# Side-chain replacements in a nanobody against GM25035

The target is GM25035, a protein from the insect group Neoptera, and the sequence used here may represent a single domain. The site consists mainly of β-strands and their connecting loops, and presents a mixture of hydrophobic, polar and charged side chains.

Target sequence: MQCSAPPAETSQFVNGLDLQGPIFLHEPPHRVEFSNNSGGLIECSGHGSPPPEVEWTPIPPQQDMVFQLSNGSMMFYPFTAEKYRHEAHATVYRCKLRNLVGTVLSREVHVRGGKLK

The binder was a nanobody (VHH) of 124 residues, with three complementarity-determining regions (CDRs) carried on a framework.

Starting sequence: QVQLVESGGGLVQPGGSLRLSCAASGFTVSSASMAWFRQAPGKEREGVSWLLRIDDSKTYVDSVKDRFTISRHNANNTVYLQMNMLKPEDTAIYYCAAMYTEYEDDEDVQKMYWGQGTQVTVSS

Here is the predicted structure of the unmutated complex.
């Protein structure tokens, strides 16, 4: 455990470029709670060279109510109770940062978005 | 304790402007994603504008886009909503909200925190 092996050194040269594997700048929280009338927001960002892509897994099944914003964050717009979907609003996500050097996954993010009344 | 206190509401004529303020205590406004919501009589509370913590990017619902501006002033720990070209349909109680993360039971838990609201009335 300890001063155990750090993550593999992520700074390296590829084709003469100085590259760095992803690290989290803003790792999402363990648990996110919101209601249908508030919607929710889960933020994720990282650093790397080249800048990493932000991906979410699993991909939300309701693309008209859950969107990845241009900064990589996942936005749950407010929704009516009829549009609640367990597989989108009450599930576990991970944020994935990836560039050509490597990939890192966030902690599990437990979403509770629609514990209505 | 997390607290949000809205102010700046009032009665204004159509076409007028108001600036709402949301003074925060118990956390710094830069450490949370901040939002404004509104609730008109007989309607559900709806989101109006969001200011994201990680990059200060801003999002608005279509009905207020180009008329409302959300902003943050870290020195006084306050979030603002500048409302221009106000219309009767903007009449509502406006609520400040924070999506703020606290450490609970060995977990980081993000919850919604709300102010008590400030009334905005747009009528001739």
């Amino acid at each position: 455990m300890q001063c155990s092996a750090p993550p593999a050194e992520t700074s390296q040269f590829v084709n003469g470029l100085d590259l760095q594997g992803p690290i989290f700048l803003h790792e999402p929280p363990h648990r996110v709670e919101f209601s249908n009338n508030s919607g929710g927001l889960i933020e994720c960002s990282g650093h790397g060279s080249p800048p990493p892509e932000v991906e979410w897994t699993p991909i939300p099944p309701q693309q008209d109510m859950v969107f990845q914003l241009s900064n990589g964050s996942m936005m749950f717009y407010p929704f009516t109770a009829e549009k609640y979907r367990h597989e989108a609003h009450a599930t576990v996500y991970r944020c994935k940062l990836r560039n050509l050097v490597g990939t890192v996954l966030s902690r599990e993010v437990h979403v509770r978005g629609g514990k209505l009344k | 304790q997390v607290q949000l206190v809205e102010s700046g509401g009032g009665l204004v004529q159509p076409g007028g402007s108001l600036r709402l303020s949301c003074a925060a205590s118990g956390f710094t406004v830069s450490s949370a994603s901040m939002a404004w919501f509104r609730q008109a009589p007989g309607k559900e509370r709806e989101g109006v504008s969001w200011l994201l913590r990680i990059d200060d990017s801003k999002t608005y619902v279509d009905s207020v886009k180009d008329r409302f501006t959300i902003s943050r002033h870290n020195a006084n720990n306050t979030v603002y909503l500048q409302m221009n070209m106000l219309k009767p349909e903007d009449t509502a109680i406006y609520y400040c909200a924070a999506m703020y993360t606290e450490y609970e039971d060995d977990e980081d838990v993000q919850k919604m925190y709300w102010g008590q609201g400030t009334q905005v009335t747009v009528s001739s």

All structures and outcomes below were computed from a structural model, and remain plausible predictions untested by experiment. Residues are numbered sequentially along each chain, not by an antibody scheme, and belong to the binder unless identified as the target's. Each mutant was made from, and compared with, the running best, which at first was the starting design.

## Ile54 to Asn and Asp108 to Gln

Replacing Ile54 with Asn and Asp108 with Gln was strongly disfavored by the calculation. In CDR2, Ile54 had rested against target His26, Glu43 and Asn71. In CDR3, Asp108 had formed a salt bridge with target Arg107 and main-chain hydrogen bonds with target His30 and Arg31. The mutant, which gave up both a hydrophobic side chain and a charge, could not be placed reliably on the target.

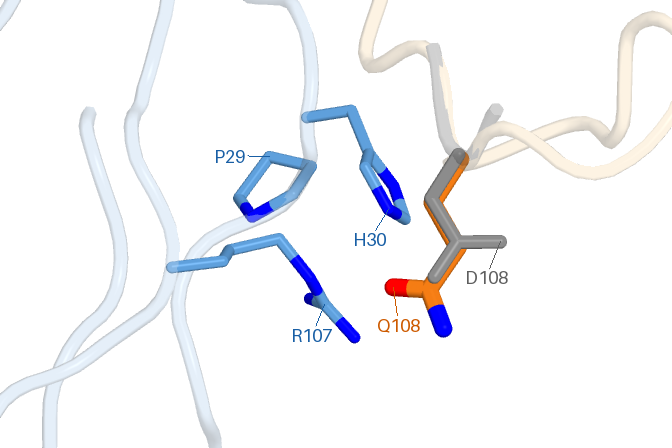
Asp108 to Gln beside target Pro29, His30 and Arg107, with the old side chain gray, the new one orange and target residues blue, as in all close-ups. Each close-up shows one of several predicted models, with close polar atoms joined by dashes; only those that persist from model to model count as bonds in the text.

## Ser57 to Leu and Gln110 to Asp

The combination of Ser57 to Leu and Gln110 to Asp was predicted to destabilize the complex greatly. Ser57 in CDR2 had only grazed target Asn71, whereas Gln110 in CDR3 had lain against target Pro29 and Val32 and paired its backbone with target Arg31 and Glu33. No dependable binding mode emerged. The more extensive contacts of Gln110 make its loss the likelier cause.

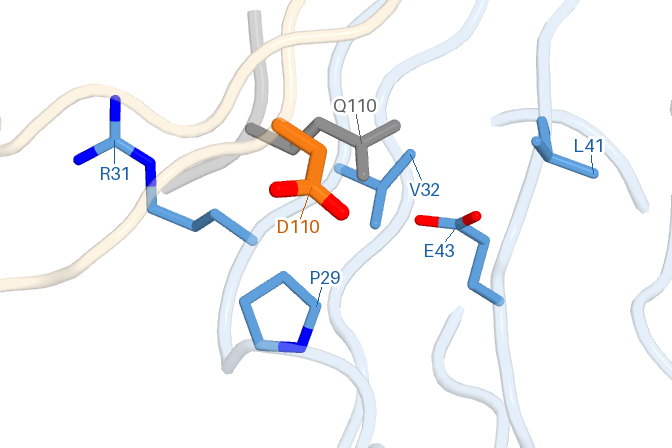
Gln110 to Asp among target Pro29, Arg31, Val32, Leu41 and Glu43.

## Met99 to Tyr

When Met99 in CDR3 became Tyr, the modelled interface improved. Methionine had contacted target Leu41, and tyrosine extended this contact to target Gly40. Glycine leaves its backbone accessible, which probably suited the flat, polar-tipped ring. This mutant became the running best.

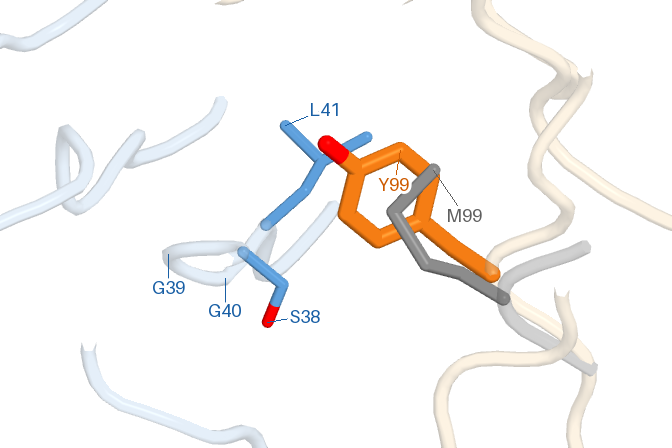
Met99 to Tyr beside target Ser38, Gly39, Gly40 and Leu41.

## Leu52 to Asn and Ile54 to Thr

Changing Leu52 to Asn together with Ile54 to Thr was expected to hurt considerably. Leu52 had covered target Leu41 and Leu69, and Ile54 had touched target His26, Glu43 and Asn71. With both CDR2 side chains made polar, the model found no convincing pose. Lost hydrophobic packing may have contributed, but the two effects were not separated.

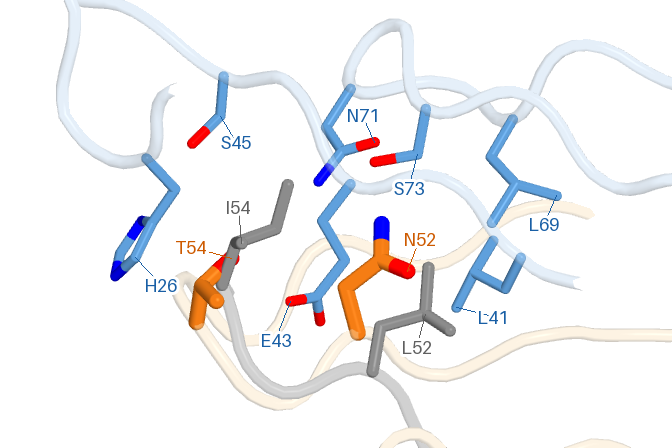
Leu52 to Asn and Ile54 to Thr, with target residues including His26, Leu41, Glu43, Leu69 and Asn71.

## Ser33 to Ala and Asp108 to Phe

Ser33 to Ala, combined with Asp108 to Phe, was favored by the calculation. In CDR1, alanine gave up the serine's hydrogen bond to target Glu43. Phe108 lost the salt bridge to target Arg107, but kept the backbone pairing and lay against target His30 as well as Pro29. Ring packing may have outweighed the lost polar interactions, which often contribute little when exposed to water. Both replacements were carried forward.

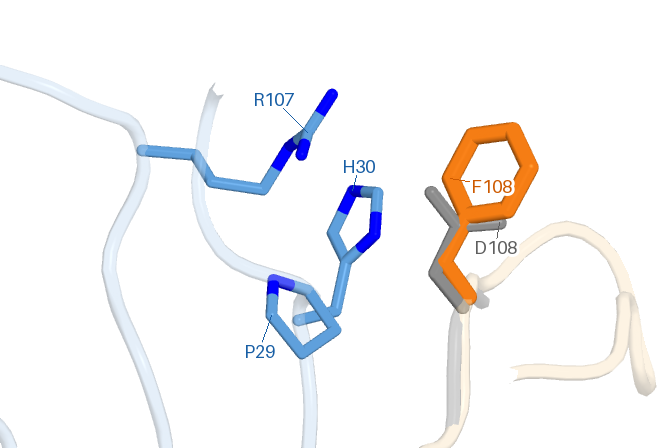
Asp108 to Phe with target Pro29, His30 and Arg107.

## Leu52 to Asn, Lys111 to Arg and Met112 to Ser

Together, Leu52 to Asn, Lys111 to Arg and Met112 to Ser were predicted to stabilize the complex. Asn52 exchanged contacts with target Leu41 and Leu69 for hydrogen bonds to target Glu43, Asn71 and Ser73. In CDR3, Arg111 formed a salt bridge with target Glu33, which lysine had simply touched, although it also approached the like charge of target Arg31.

Met112 had leaned on target Phe34 and Ser38. The smaller serine still touched Phe34 and made hydrogen bonds to target Ser38 and the backbone of target Glu33 and Ser35. Framework Glu44 also gained a salt bridge to target Lys83.

Better polar complementarity probably explains the gain, though no single replacement can be credited. All three entered the running best. Asn52 was thus acceptable here, casting suspicion on Thr54 in the earlier pair.

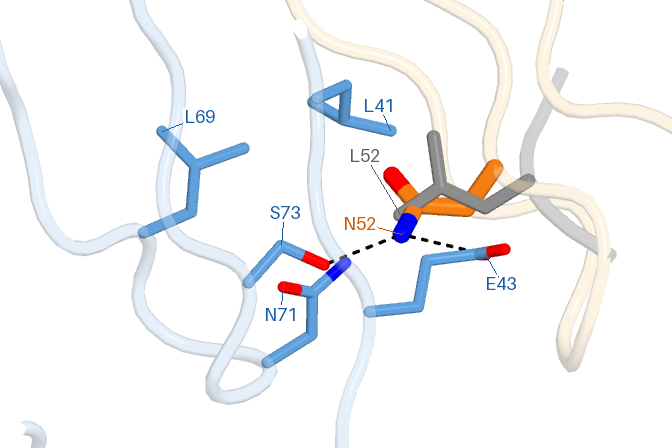
Leu52 to Asn among target Leu41, Glu43, Leu69, Asn71 and Ser73.

## Ala33 to Leu, Asp55 to Ser and Gln110 to Asp

With Ala33 changed to Leu, Asp55 to Ser and Gln110 to Asp, the modelled interface deteriorated sharply, leaving no trustworthy pose. Ala33 had only brushed target Leu41 and Glu43, and Asp55 had scarcely reached target Asn71. Asp110 was again a suspect, since a short, charged side chain would be a poor match for target Pro29 and Val32. Crowding by Leu33 was also possible.

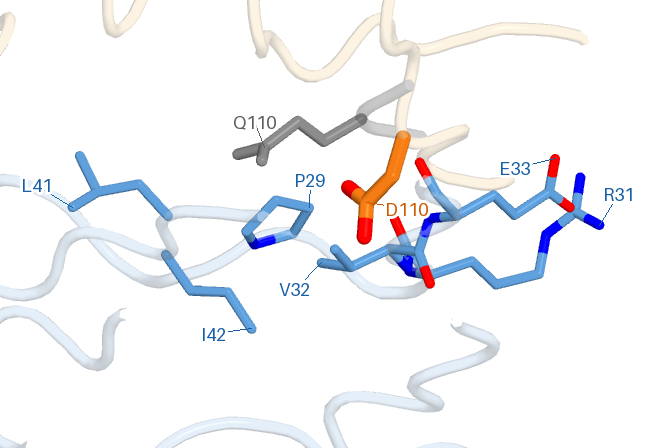
Gln110 to Asp, laid onto the earlier design's pose, with target Pro29, Arg31, Val32, Glu33, Leu41 and Ile42.

## Phe108 to Asp and Arg111 to Ser

Returning Phe108 to Asp while changing Arg111 to Ser was heavily disfavored. Asp108 recovered its salt bridge with target Arg107, but Ser111 hardly reached target Glu33, and framework Phe37 shifted from target Asn37 and Ser38 to Met75. The restored ion pair apparently could not make up for losing both the ring and the arginine.

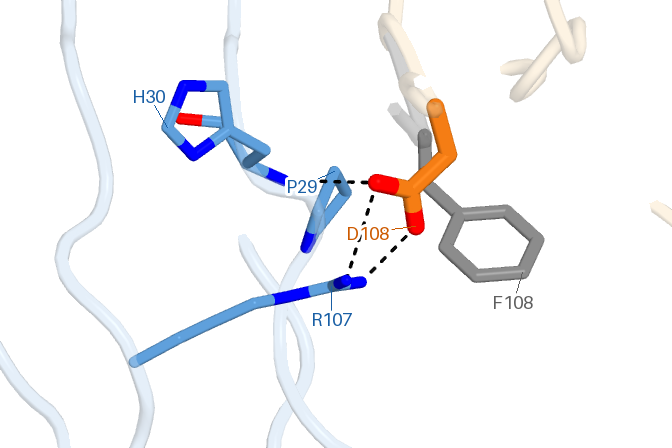
Phe108 to Asp near target Pro29, His30 and Arg107.

## Arg53 to Asn

The single replacement Arg53 to Asn was predicted to destabilize the complex markedly. This CDR2 residue had held target Glu43 through both a salt bridge and a backbone hydrogen bond, whereas asparagine made only marginal contact. The length and positive charge of arginine appear important opposite this carboxylate.

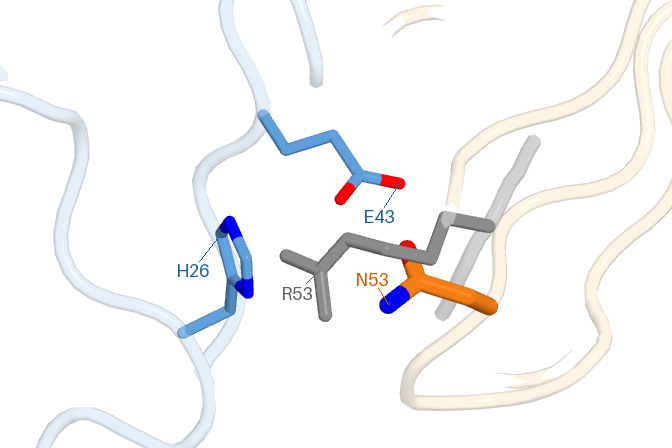
Arg53 to Asn with target His26 and Glu43.

## Ser112 to Asp

The change of Ser112 to Asp brought a large deterioration of the modelled interface. Aspartate still touched target Phe34 and hydrogen-bonded to target Ser38, but the bonds to the backbone of target Glu33 and Ser35 disappeared. So did the salt bridge from Glu44 to target Lys83. A small hydroxyl probably fitted this stretch of backbone better than a carboxylate, which cannot donate a hydrogen bond.

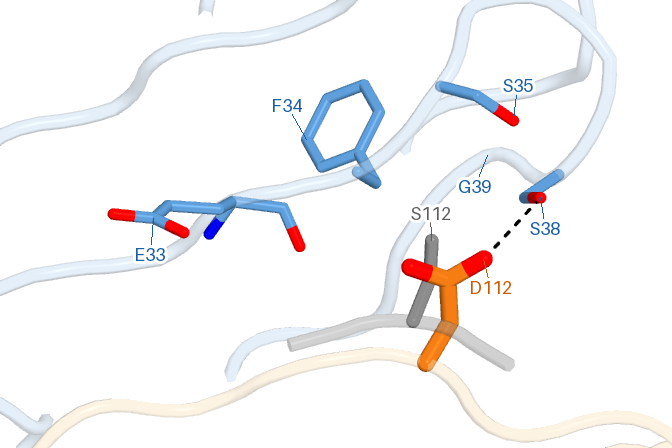
Ser112 to Asp beside target Glu33, Phe34, Ser35, Ser38 and Gly39.

## Tyr99 to Phe

Tyr99 to Phe was expected to hurt severely, and gave no reliable arrangement of the complex. In the running best, tyrosine lay across target Gly39, Gly40 and Leu41 and hydrogen-bonded to the backbone of target Ser38. Because phenylalanine lacks only the hydroxyl, the comparison suggests that this group anchored the ring.

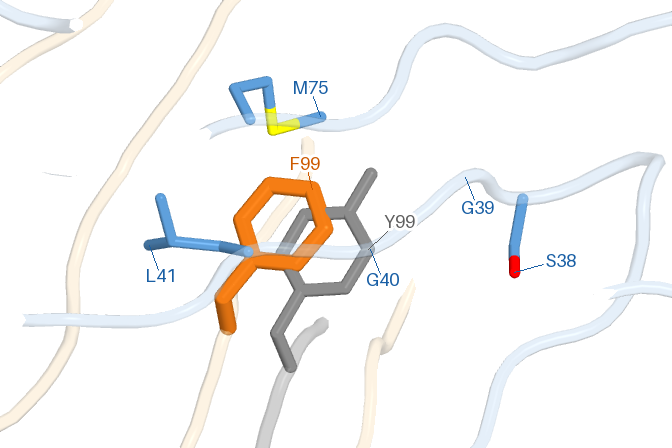
Tyr99 to Phe with target Ser38, Gly39, Gly40, Leu41 and Met75.

## Gln110 to Tyr

Replacing Gln110 with Tyr was strongly disfavored, and the binder's position became uncertain. Glutamine had fitted against target Pro29 and Val32 while its main chain bonded to target Arg31 and Glu33. A bulky ring may have prevented the close approach that such strand pairing requires.

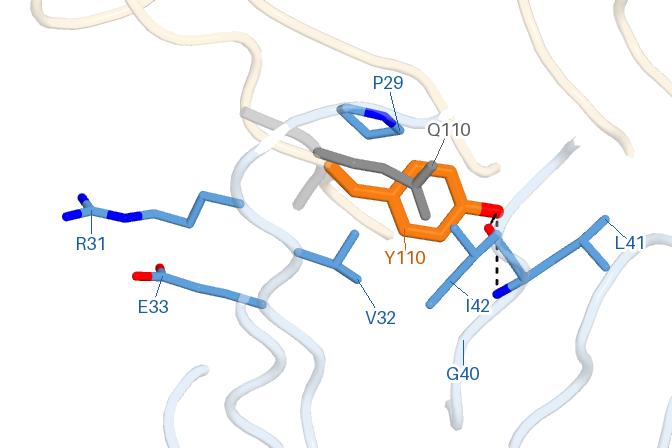
Gln110 to Tyr among target Pro29, Arg31, Val32, Glu33, Gly40, Leu41 and Ile42.

## Phe108 to Ala

Shortening Phe108 to Ala was predicted to be highly destabilizing, and no credible pose remained. Alanine could in principle make the same backbone bonds to target His30 and Arg31, but offers little surface to target Pro29. The position seems to need a side-chain interaction too, whether the packing of phenylalanine or the earlier salt bridge of aspartate.

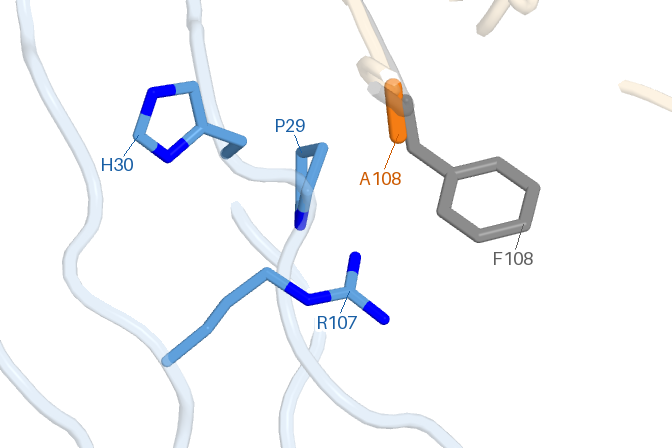
Phe108 to Ala beside target Pro29, His30 and Arg107.

## Asn52 to Asp and Tyr99 to Ala

When Asn52 became Asp and Tyr99 became Ala, the modelled interface deteriorated greatly. With no secure pose to inspect, only the old contacts offered clues. Aspartate would put a negative charge beside target Glu43, formerly a hydrogen-bond partner, and alanine would remove the ring covering target Gly39 to Leu41. Either might have sufficed.

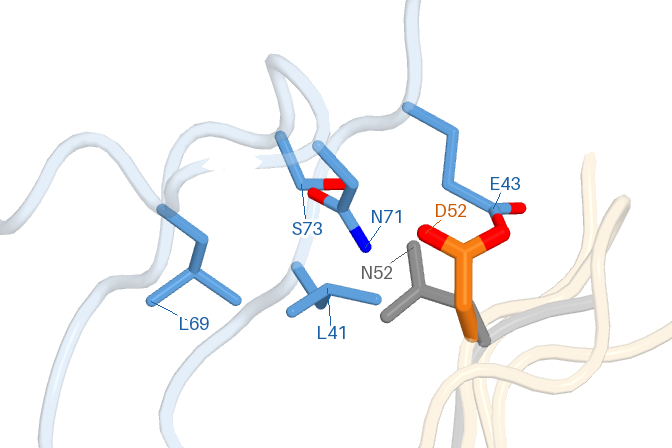
Asn52 to Asp, laid onto the earlier design's pose, with target Leu41, Glu43, Leu69, Asn71 and Ser73.

## Tyr99 to Phe and Arg111 to Tyr

Pairing Tyr99 to Phe with Arg111 to Tyr was expected to hurt substantially, and the model settled on no clear binding mode. The mutant lacked both the hydroxyl that bonded to target Ser38 and the charge that paired with target Glu33. Since Phe99 alone had been strongly disfavored, little could be inferred about Tyr111.

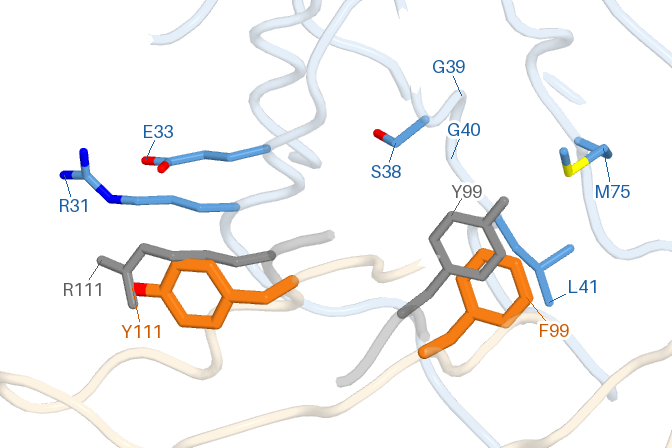
Tyr99 to Phe and Arg111 to Tyr, with target residues including Arg31, Glu33, Ser38 and Leu41.

## Ala97 to Val

Ala97 to Val, at the base of CDR3, was disfavored, though less severely than the preceding mutant. Alanine had lightly touched target Ser38, and valine made no persistent target contact. Phe108 gained packing against target His30, among other additions, but Asn52 lost its hydrogen bond to target Glu43 and Glu44 its salt bridge to target Lys83. The local contacts do not explain the result, which may have been indirect.

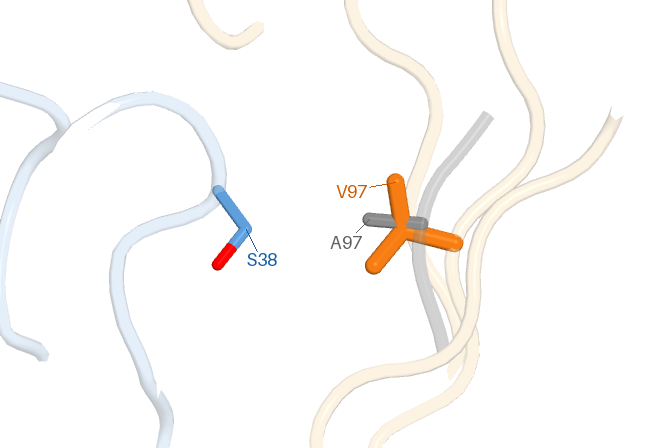
Ala97 to Val near target Ser38.

## Asn52 to Arg, Phe108 to Asp and Arg111 to Tyr

The mutant combining Asn52 to Arg, Phe108 to Asp and Arg111 to Tyr was predicted to destabilize the complex greatly. Arg52 touched target Glu43 and bonded to the backbone of target Asn71, but lacked the hydrogen bonds to target Glu43 and Ser73. Asp108 regained target Arg107, while Tyr111 rested on target Glu33 without a salt bridge. These losses, with that of the Phe108 ring, probably outweighed the recovered ion pair.

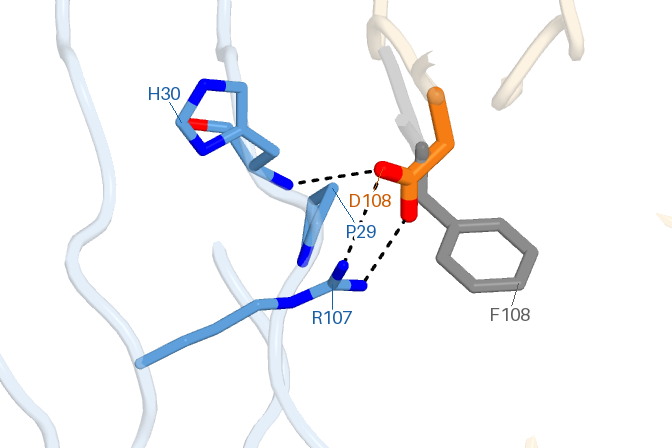
Phe108 to Asp alongside target Pro29, His30 and Arg107.

## The best design

The best design overall carried Ser33 to Ala, Leu52 to Asn, Met99 to Tyr, Asp108 to Phe, Lys111 to Arg and Met112 to Ser. The calculation strongly favored it over the starting design, and its interface was predicted with confidence.

Final sequence: QVQLVESGGGLVQPGGSLRLSCAASGFTVSSAAMAWFRQAPGKEREGVSWLNRIDDSKTYVDSVKDRFTISRHNANNTVYLQMNMLKPEDTAIYYCAAYYTEYEDDEFVQRSYWGQGTQVTVSS

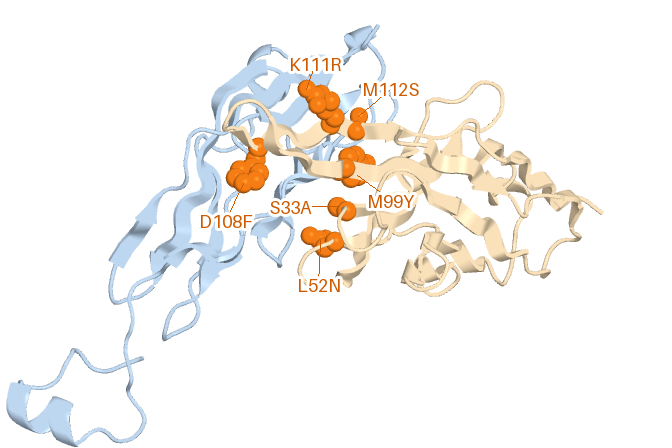
The whole final complex, with the target pale blue, the binder pale orange and the side chains that differ from the start as orange spheres.

## What this target wants from a binder

The predictions favor a CDR3 whose positions 108 to 112 pair with the target backbone from His30 to Glu33. The preferred side chains are an aromatic ring at 108 against target Pro29, glutamine at 110 beside target Val32, and serine at 112 near target Ser35 and Ser38. Arginine at 111 appears to suit target Glu33, although it was never tested alone. Position 99 favors tyrosine, with its ring over target Gly39 to Leu41 and its hydroxyl bonded to the backbone.

In CDR2, the predictions favor surrounding target Glu43 with a neutral amide at 52, a long positive side chain at 53 and probably a hydrophobic one at 54. Only position 53 was tested in isolation. Trp50 and framework Phe37 and Glu44 extend the modelled interface but were never varied.

The clearest changes to avoid are removing the Tyr99 hydroxyl, shortening Arg53 or Phe108, adding bulk at 110 or, less seriously, at 97, and placing aspartate at 112. Aspartate at 52 or 110 is also suspect, having appeared only in strongly disfavored combinations.